# Fitting an antibody to a greasy, charged patch on a bacterial toxin

How can one antibody surface cover hydrophobic side chains while also satisfying the glutamates and loop backbone beside them? That is the problem posed by this target, a toxin (possibly just one domain of it) from an unclassified member of Candidatus Margulisiibacteriota. Every structure and outcome here comes from a predictive model, and no binding has been measured.

Target sequence: MKYTFSTHFLERLEERNISIEDVAALVYGEVDTIIVPSKTDEEIYLRLGFIRGKGLAVIVNRVTGVLVTVRRMRTNEERLF

Starting antibody Fv: VH: EVKLLESGPGLVAPSESLSITCTISGFDVSKIDVSWIRQPPGKGLEWLGVIWKNGNTNFNSLFKSRLSITRDNSKSQVFLEMDSLQTDDTAMYYCAKVLQTGLFLYWGQGTSVTVSS VL: EIVMTQSPKFMSTSIGDRVNITCKATQNVGNNVTWYQQKPGQSPQALIFLVFLQLTGVPARFTGSGSGTDFTLTINNVKSEDLADYFCLQSHSTTKTFGSGTKLEIK

The predicted pose of the binder on its target:
């Protein structure tokens, strides 16, 4: 699947001081990831992974390939590893 | 909606100085980095420099001695000043919001500057 | 200064064709290459960054490839709206440099 980076997503990266390269590594499978479906939206899944010691969750629209947003992993998500 | 708008003098005589204002709306200017780029008529793009959100600057080495870039966050403005203009400084001048090095996401419409005697 | 040599300078193509635009850097720039499109009368817009990462809204027929010193923007299935100037940019060095540009015309 080919992912796209919205201007909104890129602005969130800047706000959260997350590098574009780290996100690219996570979404293109350069690190081990866990995929979790959204409980509220069938088109959305979370891509969870650790990169350079940071636990990240990337929210992805699986139908369009758009990267919706990014945040740090929650404690209960970290336990999945 | 983020917008950048350049405002400049239009016509400048040779050896004079250029001052261009970039007015930014729809975003807090204190949180953005701004680059200046120019395009001579019928030619390619030339990167001039950047002012970072902390106020530090980097300039294209070819223009460094003639350039100054400053910001006024209270007015939501960034300024480009260039000294000792010559006819080959005739160009469209753009300001752009920078997201991480090398990615210019939002561009102004540009302002045309002609250097002519 | 890192020079980006872009080719071709001009290209005339037909709708449906595949087009390759290349940039060659005088030094290794890693993956610090961005491609810009400038339609007539408009400001430039980013298409592809970090060689191959695509912005949302950019048609999937635009792809980027390369590494180090040699980079390519590919346009598959060219459409009339692709009439524009195209520029690469290296952002590896403190002084950023654009390629000389490619004018794409549609027959």
């Amino acid at each position: 699947m080919k992912y796209t980076f919205s201007t909104h997503f890129l602005e969130r990266l800047e706000e959260r001081n997350i590098s574009i390269e780290d996100v690219a590594a996570l979404v293109y499978g350069e690190v081990d990831t866990i995929i979790v479906p959204s409980k509220t939206d069938e088109e959305i899944y979370l891509r969870l992974g650790f990169i350079r010691g940071k636990g990240l969750a990337v929210i992805v629209n699986r139908v369009t390939g758009v990267l919706v947003t990014v945040r740090r992993m929650r404690t209960n998500e970290e336990r999945l590893f | 909606e983020v917008k950048l708008l350049e405002s400049g003098p239009g016509l400048v005589a040779p050896s004079e100085s250029l001052s261009i204002t970039c007015t930014i709306s729809g975003f807090d200017v204190s949180k953005i980095d701004v680059s200046w780029i120019r395009q001579p008529p019928g030619k390619g793009l030339e990167w001039l420099g950047v002012i970072w959100k902390n106020g530090n600057t980097n300039f294209n080495s070819l223009f460094k001695s003639r350039l100054s870039i400053t910001r006024d966050n209270s007015k939501s403005q960034v300024f480009l000043e260039m000294d000792s203009l010559q006819t080959d400084d005739t160009a469209m001048y753009y300001c752009a919001k920078v997201l991480q090095t090398g990615l210019f996401l939002y561009w102004g419409q540009g302002t045309s500057v002609t250097v002519s005697s | 200064e890192i020079v980006m040599t872009q080719s071709p300078k001009f290209m005339s193509t037909s709708i449906g064709d595949r087009v390759n635009i290349t940039c060659k850097a005088t030094q290794n720039v890693g993956n610090n290459v961005t491609w810009y499109q400038q339609k007539p009368g408009q400001s430039p817009q980013a298409l592809i960054f970090l060689v191959f990462l695509q912005l949302t809204g950019v048609p999937a027929r635009f792809t980027g490839s390369g590494s180090g010193t040699d980079f390519t923007l590919t346009i598959n299935n060219v459409k009339s709206e692709d009439l524009a100037d195209y520029f690469c940019l290296q952002s590896h060095s403190t002084t950023k440099t654009f390629g000389s540009g490619t004018k794409l015309e549609i027959k």

Antibody residues are marked HC (heavy chain) or LC (light chain), and unmarked residues belong to the target. Numbering is sequential along each chain rather than following an antibody scheme. Each variant is compared with the parent, the best design up to that point.

## 1. HC V98S/LC F49Y

Q: HC Val98 in CDR-H3 grazes Glu14, and LC Phe49 in the framework rests against Phe5, Leu10 and Ile20. True or false: V98S/F49Y is predicted to outperform the parent.

A: False, it is predicted to underperform badly, and the parent stays. No reliable complex emerges. A hydroxyl may be unwelcome among those hydrophobic residues, but either substitution could be responsible.

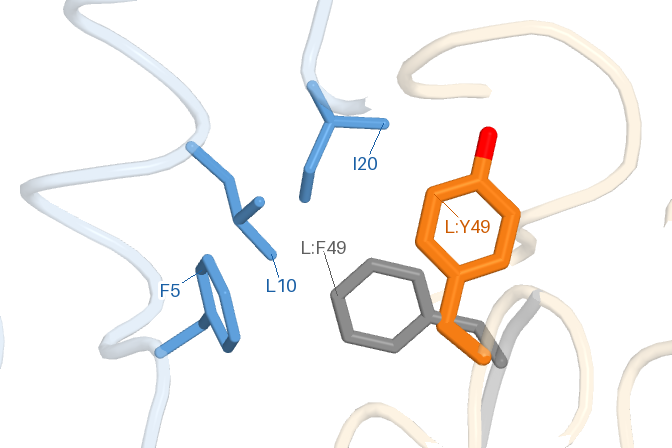
LC F49Y beside Phe5, Leu10 and Ile20, with the old side chain gray, the new one orange and target residues blue. Throughout, dashed lines are the polar contacts of just the one model drawn; a bond that most other predictions lack is treated as absent in the text.

## 2. HC Y106F/LC F49A

Q: HC Tyr106 in CDR-H3 hydrogen-bonds to Glu11, while LC Phe49 covers the hydrophobic patch. Is the antibody predicted to bind worse after Y106F/F49A?

A: Yes, far worse, so the parent stands. The model cannot place this variant with confidence. Removing both a hydrogen-bonding hydroxyl and a packing ring offers two plausible causes.

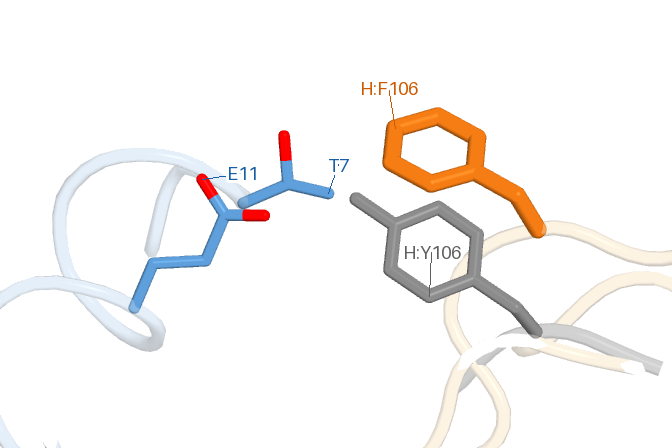
HC Y106F with Thr7 and Glu11.

## 3. HC Q100Y/Y106N

Q: HC Gln100 in CDR-H3 lies against Ile20, and HC Tyr106 bonds to Glu11. Only variants that improve predicted binding fit the budget. Does Q100Y/Y106N qualify?

A: It doesn't; predicted binding goes down. HC Tyr100 packs against Leu10, Glu14 and Ile20 and bonds to the backbone of the first two, but HC Asn106 makes no lasting contact. LC Phe49 loses Phe5 and Leu10, and HC Lys53 loses its salt bridge to Glu14. The new ring may gain its contacts at its neighbors' expense.

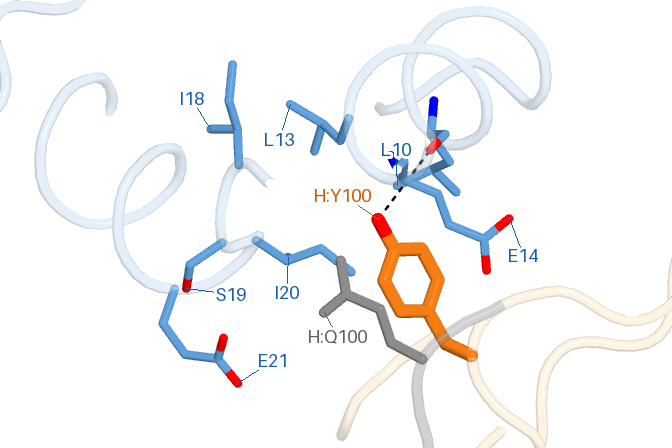
HC Q100Y among target residues including Leu10, Glu14 and Ile20.

## 4. HC D33Q/L103W/LC F52L

Q: HC Asp33 in CDR-H1 sits near the like-charged Glu14. HC Leu103 in CDR-H3 brushes Leu10, and LC Phe52 in CDR-L2 brushes Tyr28. Does D33Q/L103W/F52L tighten or loosen the modelled complex?

A: Neither; it is essentially unchanged, and the parent stays. The like-charge pairing disappears and HC Trp103 packs against Leu10, while LC Leu52 makes only glancing contacts. Two salt bridges go, HC Lys53 to Glu14 and HC Lys97 to Glu11, so gains and losses may cancel.

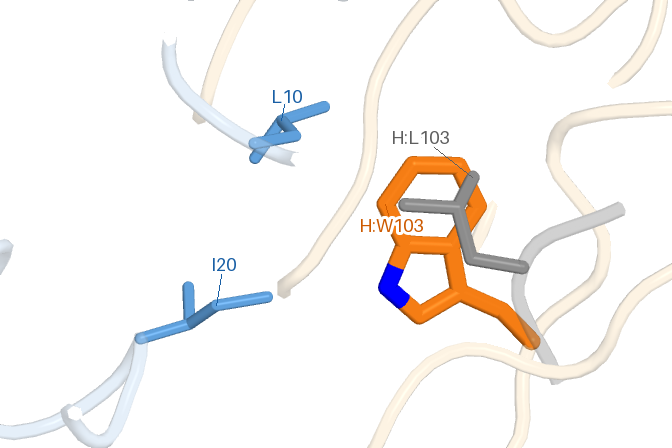
HC L103W with Leu10 and Ile20.

## 5. HC K97R/L105Q/LC L55F

Q: In CDR-H3, HC Lys97 forms salt bridges with Glu11 and Glu14, and HC Leu105 contacts Leu10. LC Leu55 in CDR-L2 skims Thr4, Phe5 and Leu10. True or false: K97R/L105Q/L55F would beat the parent in predicted binding.

A: False, it falls far short in the model and is dropped. No dependable binding geometry appears. Arginine keeps the charge, but added bulk or a polar amide beside Leu10 could spoil the fit.

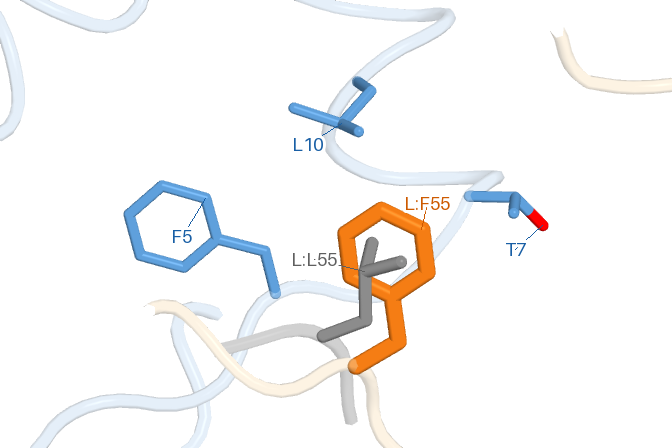
LC L55F with Phe5, Thr7 and Leu10.

## 6. HC L99F/T101Y/LC Q54A

Q: In CDR-H3, HC Leu99 contacts Leu10 and Glu14, while HC Thr101 has no steady partner. LC Gln54 in CDR-L2 bonds to Lys2, packs against Lys2 and Thr4, and pairs backbones with Phe5. Is predicted binding worse after L99F/T101Y/Q54A?

A: No, it is predicted to be better, and this variant becomes the parent. HC Phe99 additionally reaches Leu13 and Ile20, HC Tyr101 covers Ile20 and Glu21, and HC Gln100 bonds to the Ile20 backbone. LC Ala54 keeps only the backbone pairing. Broader packing may outweigh this loss and two broken salt bridges, though no substitution can be credited alone.

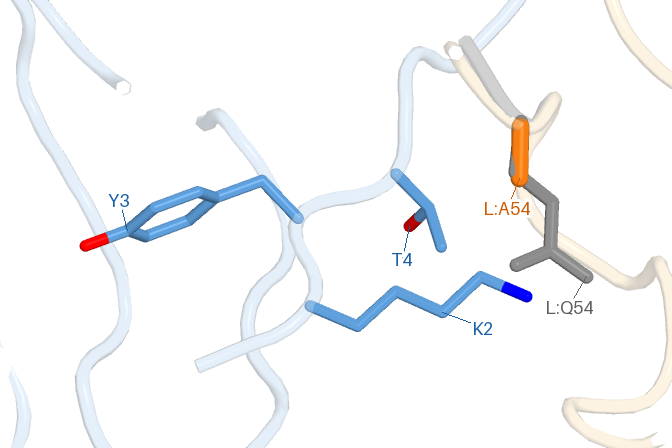
LC Q54A with Lys2, Tyr3 and Thr4.

## 7. HC F99L/LC L50S

Q: HC Phe99 spans Leu10, Leu13, Glu14 and Ile20, and LC Leu50 in CDR-L2 also touches Ile20. On a budget reserved for predicted improvements, does F99L/L50S qualify?

A: It doesn't; predicted binding is flat. HC Leu99 retains only Leu10 and Glu14, LC Ser50 scarcely reaches Ile20, and HC Lys97 switches from Glu14 to Glu11. The contacts do not explain why less packing costs so little.

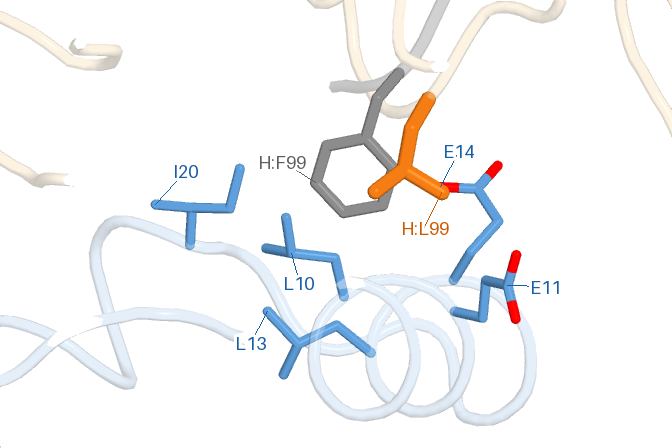
HC F99L with Leu10, Glu11, Leu13, Glu14 and Ile20.

## 8. LC L55W

Q: LC Leu55 only skims Thr4, Phe5 and Leu10. In the model, does L55W tighten or loosen the complex?

A: It loosens the modelled complex greatly and is discarded. LC Trp55 packs against Phe5, but HC Leu105 loses Leu10, and LC Thr56 trades its bond to Thr4 for one to the Phe5 backbone. The indole probably takes more room than is available.

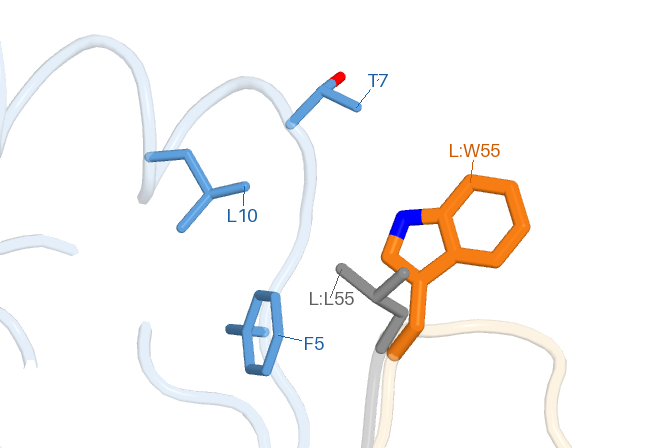
LC L55W with Phe5, Thr7 and Leu10.

## 9. LC F52W/A54S

Q: LC Phe52 now packs against Tyr28, and LC Ala54 pairs backbones with Phe5. True or false: F52W/A54S is predicted to outperform the parent.

A: True, and it becomes the new parent. LC Trp52 stays against Tyr28, while LC Ser54 keeps the pairing and restores a hydrogen bond to Lys2. LC Leu50 also contacts Glu21. The hydroxyl, the broader ring or both may help.

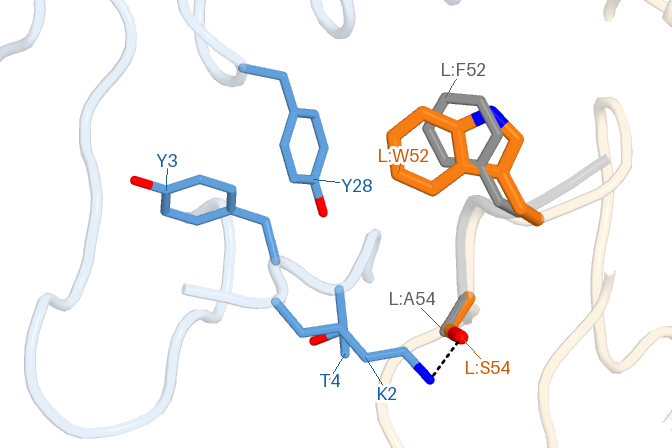
LC F52W/A54S with Lys2, Tyr3, Thr4 and Tyr28.

## 10. LC L53Q/L55V

Q: LC Leu53 in CDR-L2 nestles against Phe5 and Ala24, and LC Leu55 lightly touches Thr4, Phe5 and Leu10. Does L53Q/L55V make a worse binder in the model?

A: Yes, predicted binding is much worse, and the parent remains. The variant finds no trustworthy placement. A polar amide may suit this hydrophobic spot poorly, and the shorter, branched valine could unsettle the loop.

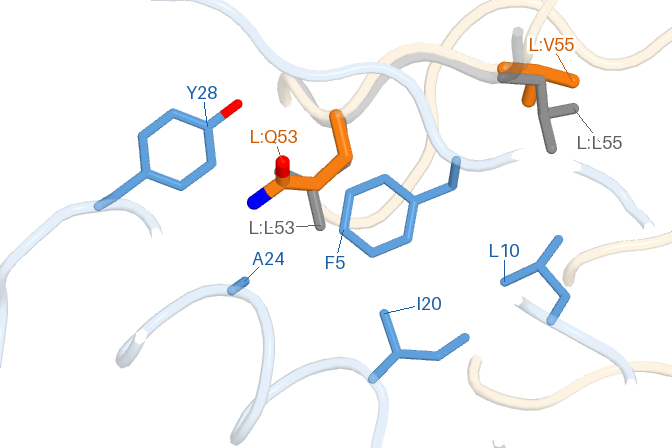
LC L53Q/L55V with Phe5, Leu10, Ile20, Ala24 and Tyr28.

## 11. HC F99H/L105V

Q: In this parent, HC Phe99 contacts Leu10 and Glu11, while HC Leu105 grazes Thr7 and Leu10. If only predicted gains are worth paying for, does F99H/L105V qualify?

A: It doesn't; predicted binding stays level. HC His99 exchanges the packing for a hydrogen bond to Glu14. HC Val105 touches just as lightly as leucine, and HC Tyr106 gains contact with Thr7. The substitutions may be neutral or may offset each other.

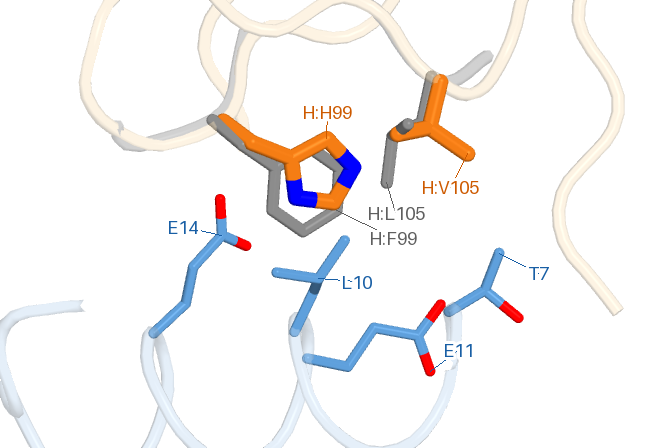
HC F99H/L105V with Thr7, Leu10, Glu11 and Glu14.

## 12. LC S54A

Q: LC Ser54 bonds to Lys2 and pairs backbones with Phe5. Does S54A tighten or loosen the computed complex?

A: It loosens the computed complex, so serine stays. The backbone pairing survives, but the Lys2 bond goes. This isolated change suggests that the hydroxyl contributed to the gain in variant 9.

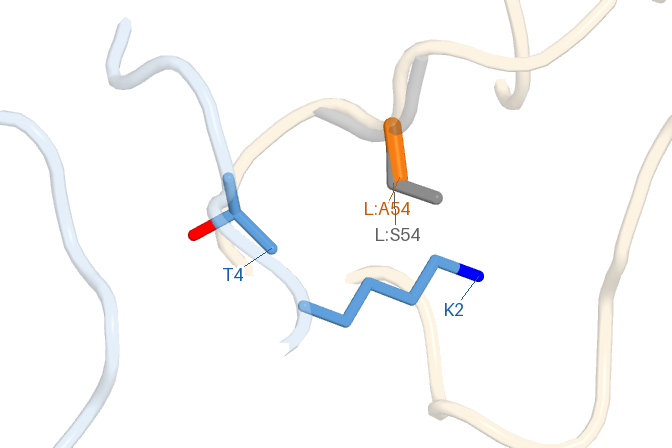
LC S54A with Lys2 and Thr4.

## 13. LC T56H

Q: LC Thr56 in CDR-L2 bonds to Thr4 and the Ser6 backbone, packs against Ser6, and pairs backbones with Phe5. True or false: T56H would outperform the parent in predicted binding.

A: False, it is predicted to underperform, and threonine stays. LC His56 keeps the pairing and packs against Ser6 and Val66, but loses the other two hydrogen bonds. Extra packing apparently cannot replace a well-placed hydroxyl.

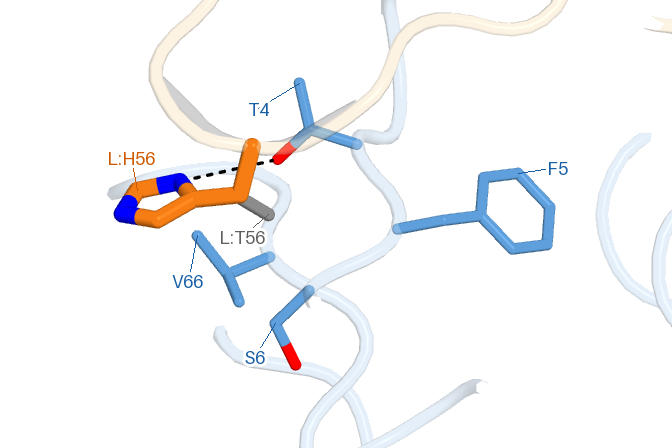
LC T56H with Thr4, Phe5, Ser6 and Val66.

## 14. HC L105V

Q: HC Leu105 grazes Thr7 and Leu10. Is predicted binding worse after L105V alone?

A: No, it is predicted to improve, making this the parent. HC Val105 still touches lightly, but HC Tyr106 now packs against Thr7, perhaps because its shorter neighbor lets the loop settle. By comparison, F99H probably cancels this benefit in variant 11.

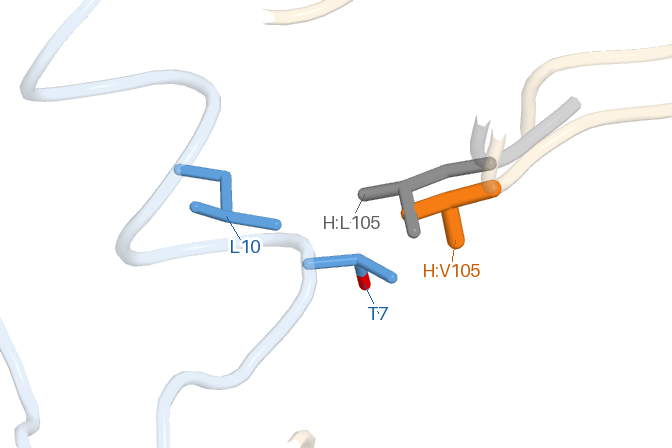
HC L105V with Thr7 and Leu10.

## 15. HC S30A/LC V51A

Q: Neither HC Ser30 in CDR-H1 nor LC Val51 in CDR-L2 steadily touches the target. With funds only for predicted improvements, does S30A/V51A qualify?

A: It qualifies; predicted binding goes up, and it becomes the parent. Neither alanine makes steady contact, yet HC Val105 now packs against Thr7, HC Tyr106 bonds to Thr7, and LC Asn31 bonds to Glu21. The effect seems indirect, possibly through loop positioning.

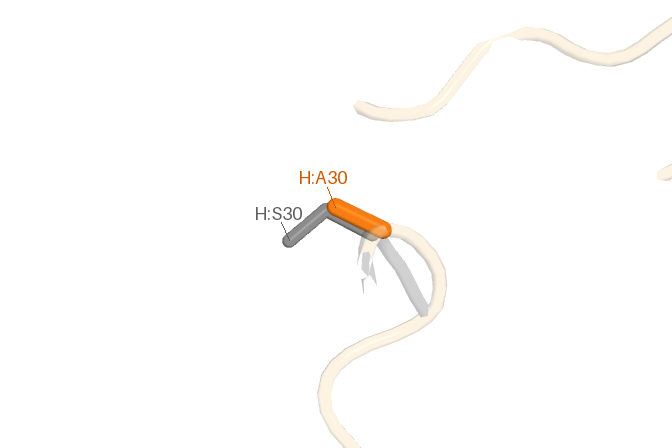
HC S30A, with no target residue close enough to be drawn.

## 16. HC V105P/LC F49L

Q: HC Val105 rests against Thr7, and LC Phe49 against Phe5 and Ile20. In the model, does V105P/F49L tighten or loosen the complex?

A: It loosens the modelled complex sharply, so the parent stands. HC Pro105 hardly reaches Thr7. LC Leu49 loses Phe5, which LC Leu55 picks up, and the LC Asn31 bond to Glu21 disappears. Proline may distort CDR-H3, and leucine may be too small to replace the ring.

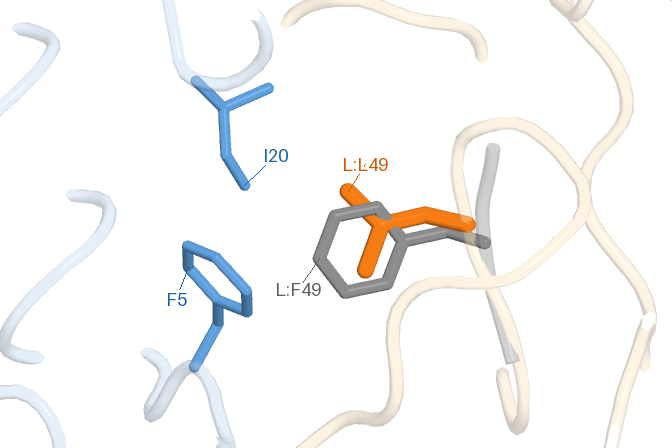
LC F49L with Phe5 and Ile20.

## 17. HC Y101Q/V105L

Q: HC Tyr101 covers Ile20 and Glu21 and also bonds to Glu21, while HC Val105 contacts Thr7. True or false: Y101Q/V105L is predicted to outperform the parent.

A: False, it is predicted to do far worse and is set aside. HC Gln101 holds no steady contact, and HC Leu105 packs against Leu10 instead of Thr7. The bonds from HC Tyr106 to Thr7 and LC Asn31 to Glu21 vanish. Losing the ring probably compounds the cost of undoing L105V.

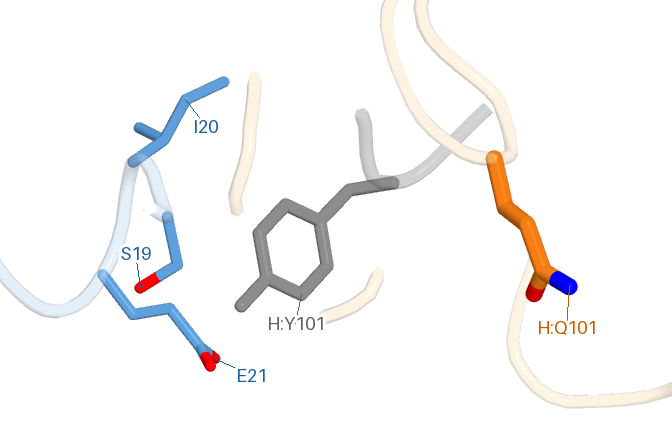
HC Y101Q with Ser19, Ile20 and Glu21.

## What this target asks of a binder

The best design is variant 15, which carries HC S30A/L99F/T101Y/L105V and LC V51A/F52W/Q54S. Its predicted binding is far better than that of the starting antibody, and its interface is modelled with confidence.

Final sequence: VH: EVKLLESGPGLVAPSESLSITCTISGFDVAKIDVSWIRQPPGKGLEWLGVIWKNGNTNFNSLFKSRLSITRDNSKSQVFLEMDSLQTDDTAMYYCAKVFQYGLFVYWGQGTSVTVSS VL: EIVMTQSPKFMSTSIGDRVNITCKATQNVGNNVTWYQQKPGQSPQALIFLAWLSLTGVPARFTGSGSGTDFTLTINNVKSEDLADYFCLQSHSTTKTFGSGTKLEIK

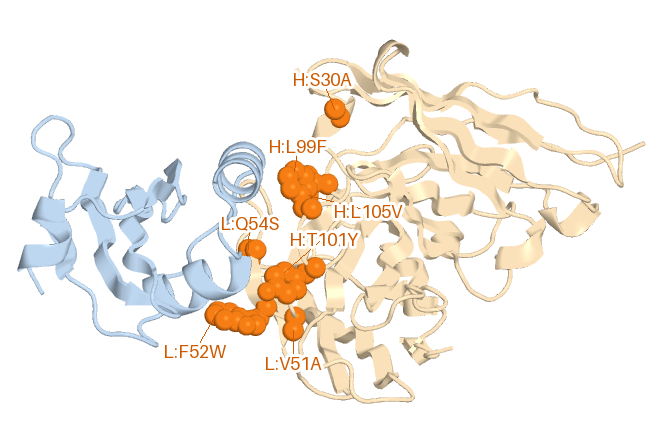
The whole final complex, with the target pale blue, the antibody pale orange and side chains that differ from the start as orange spheres.

The predictions favor hydrophobic cover for Phe5, Leu10, Ile20, Ala24 and Tyr28. LC Phe49, Leu50, Trp52 and Leu53 supply it along with HC Phe99 and Tyr101, although a variant with HC Leu99 and LC Ser50 ties its parent. Every variant that replaces LC Phe49 or Leu55 fares much worse, but only L55W is tested alone.

Around that patch, the model favors well-placed polar groups. HC Lys97 pairs with Glu14, HC Tyr106 bonds to Thr7 and Glu11, and HC Tyr101 and LC Asn31 bond to Glu21. HC Gln100 meets the backbone of Ile18 and Ile20. Along the target's N-terminal stretch, LC Ser54 and Thr56 combine backbone pairing to Phe5 with hydrogen bonds to Lys2, Thr4 and Ser6.

The best-isolated preferences are small hydroxyl side chains at LC 54 and 56, valine over leucine at HC 105, and leucine over tryptophan at LC 55. The predictions argue against stripping those hydroxyls or adding bulk that gains one contact while disturbing its neighbors.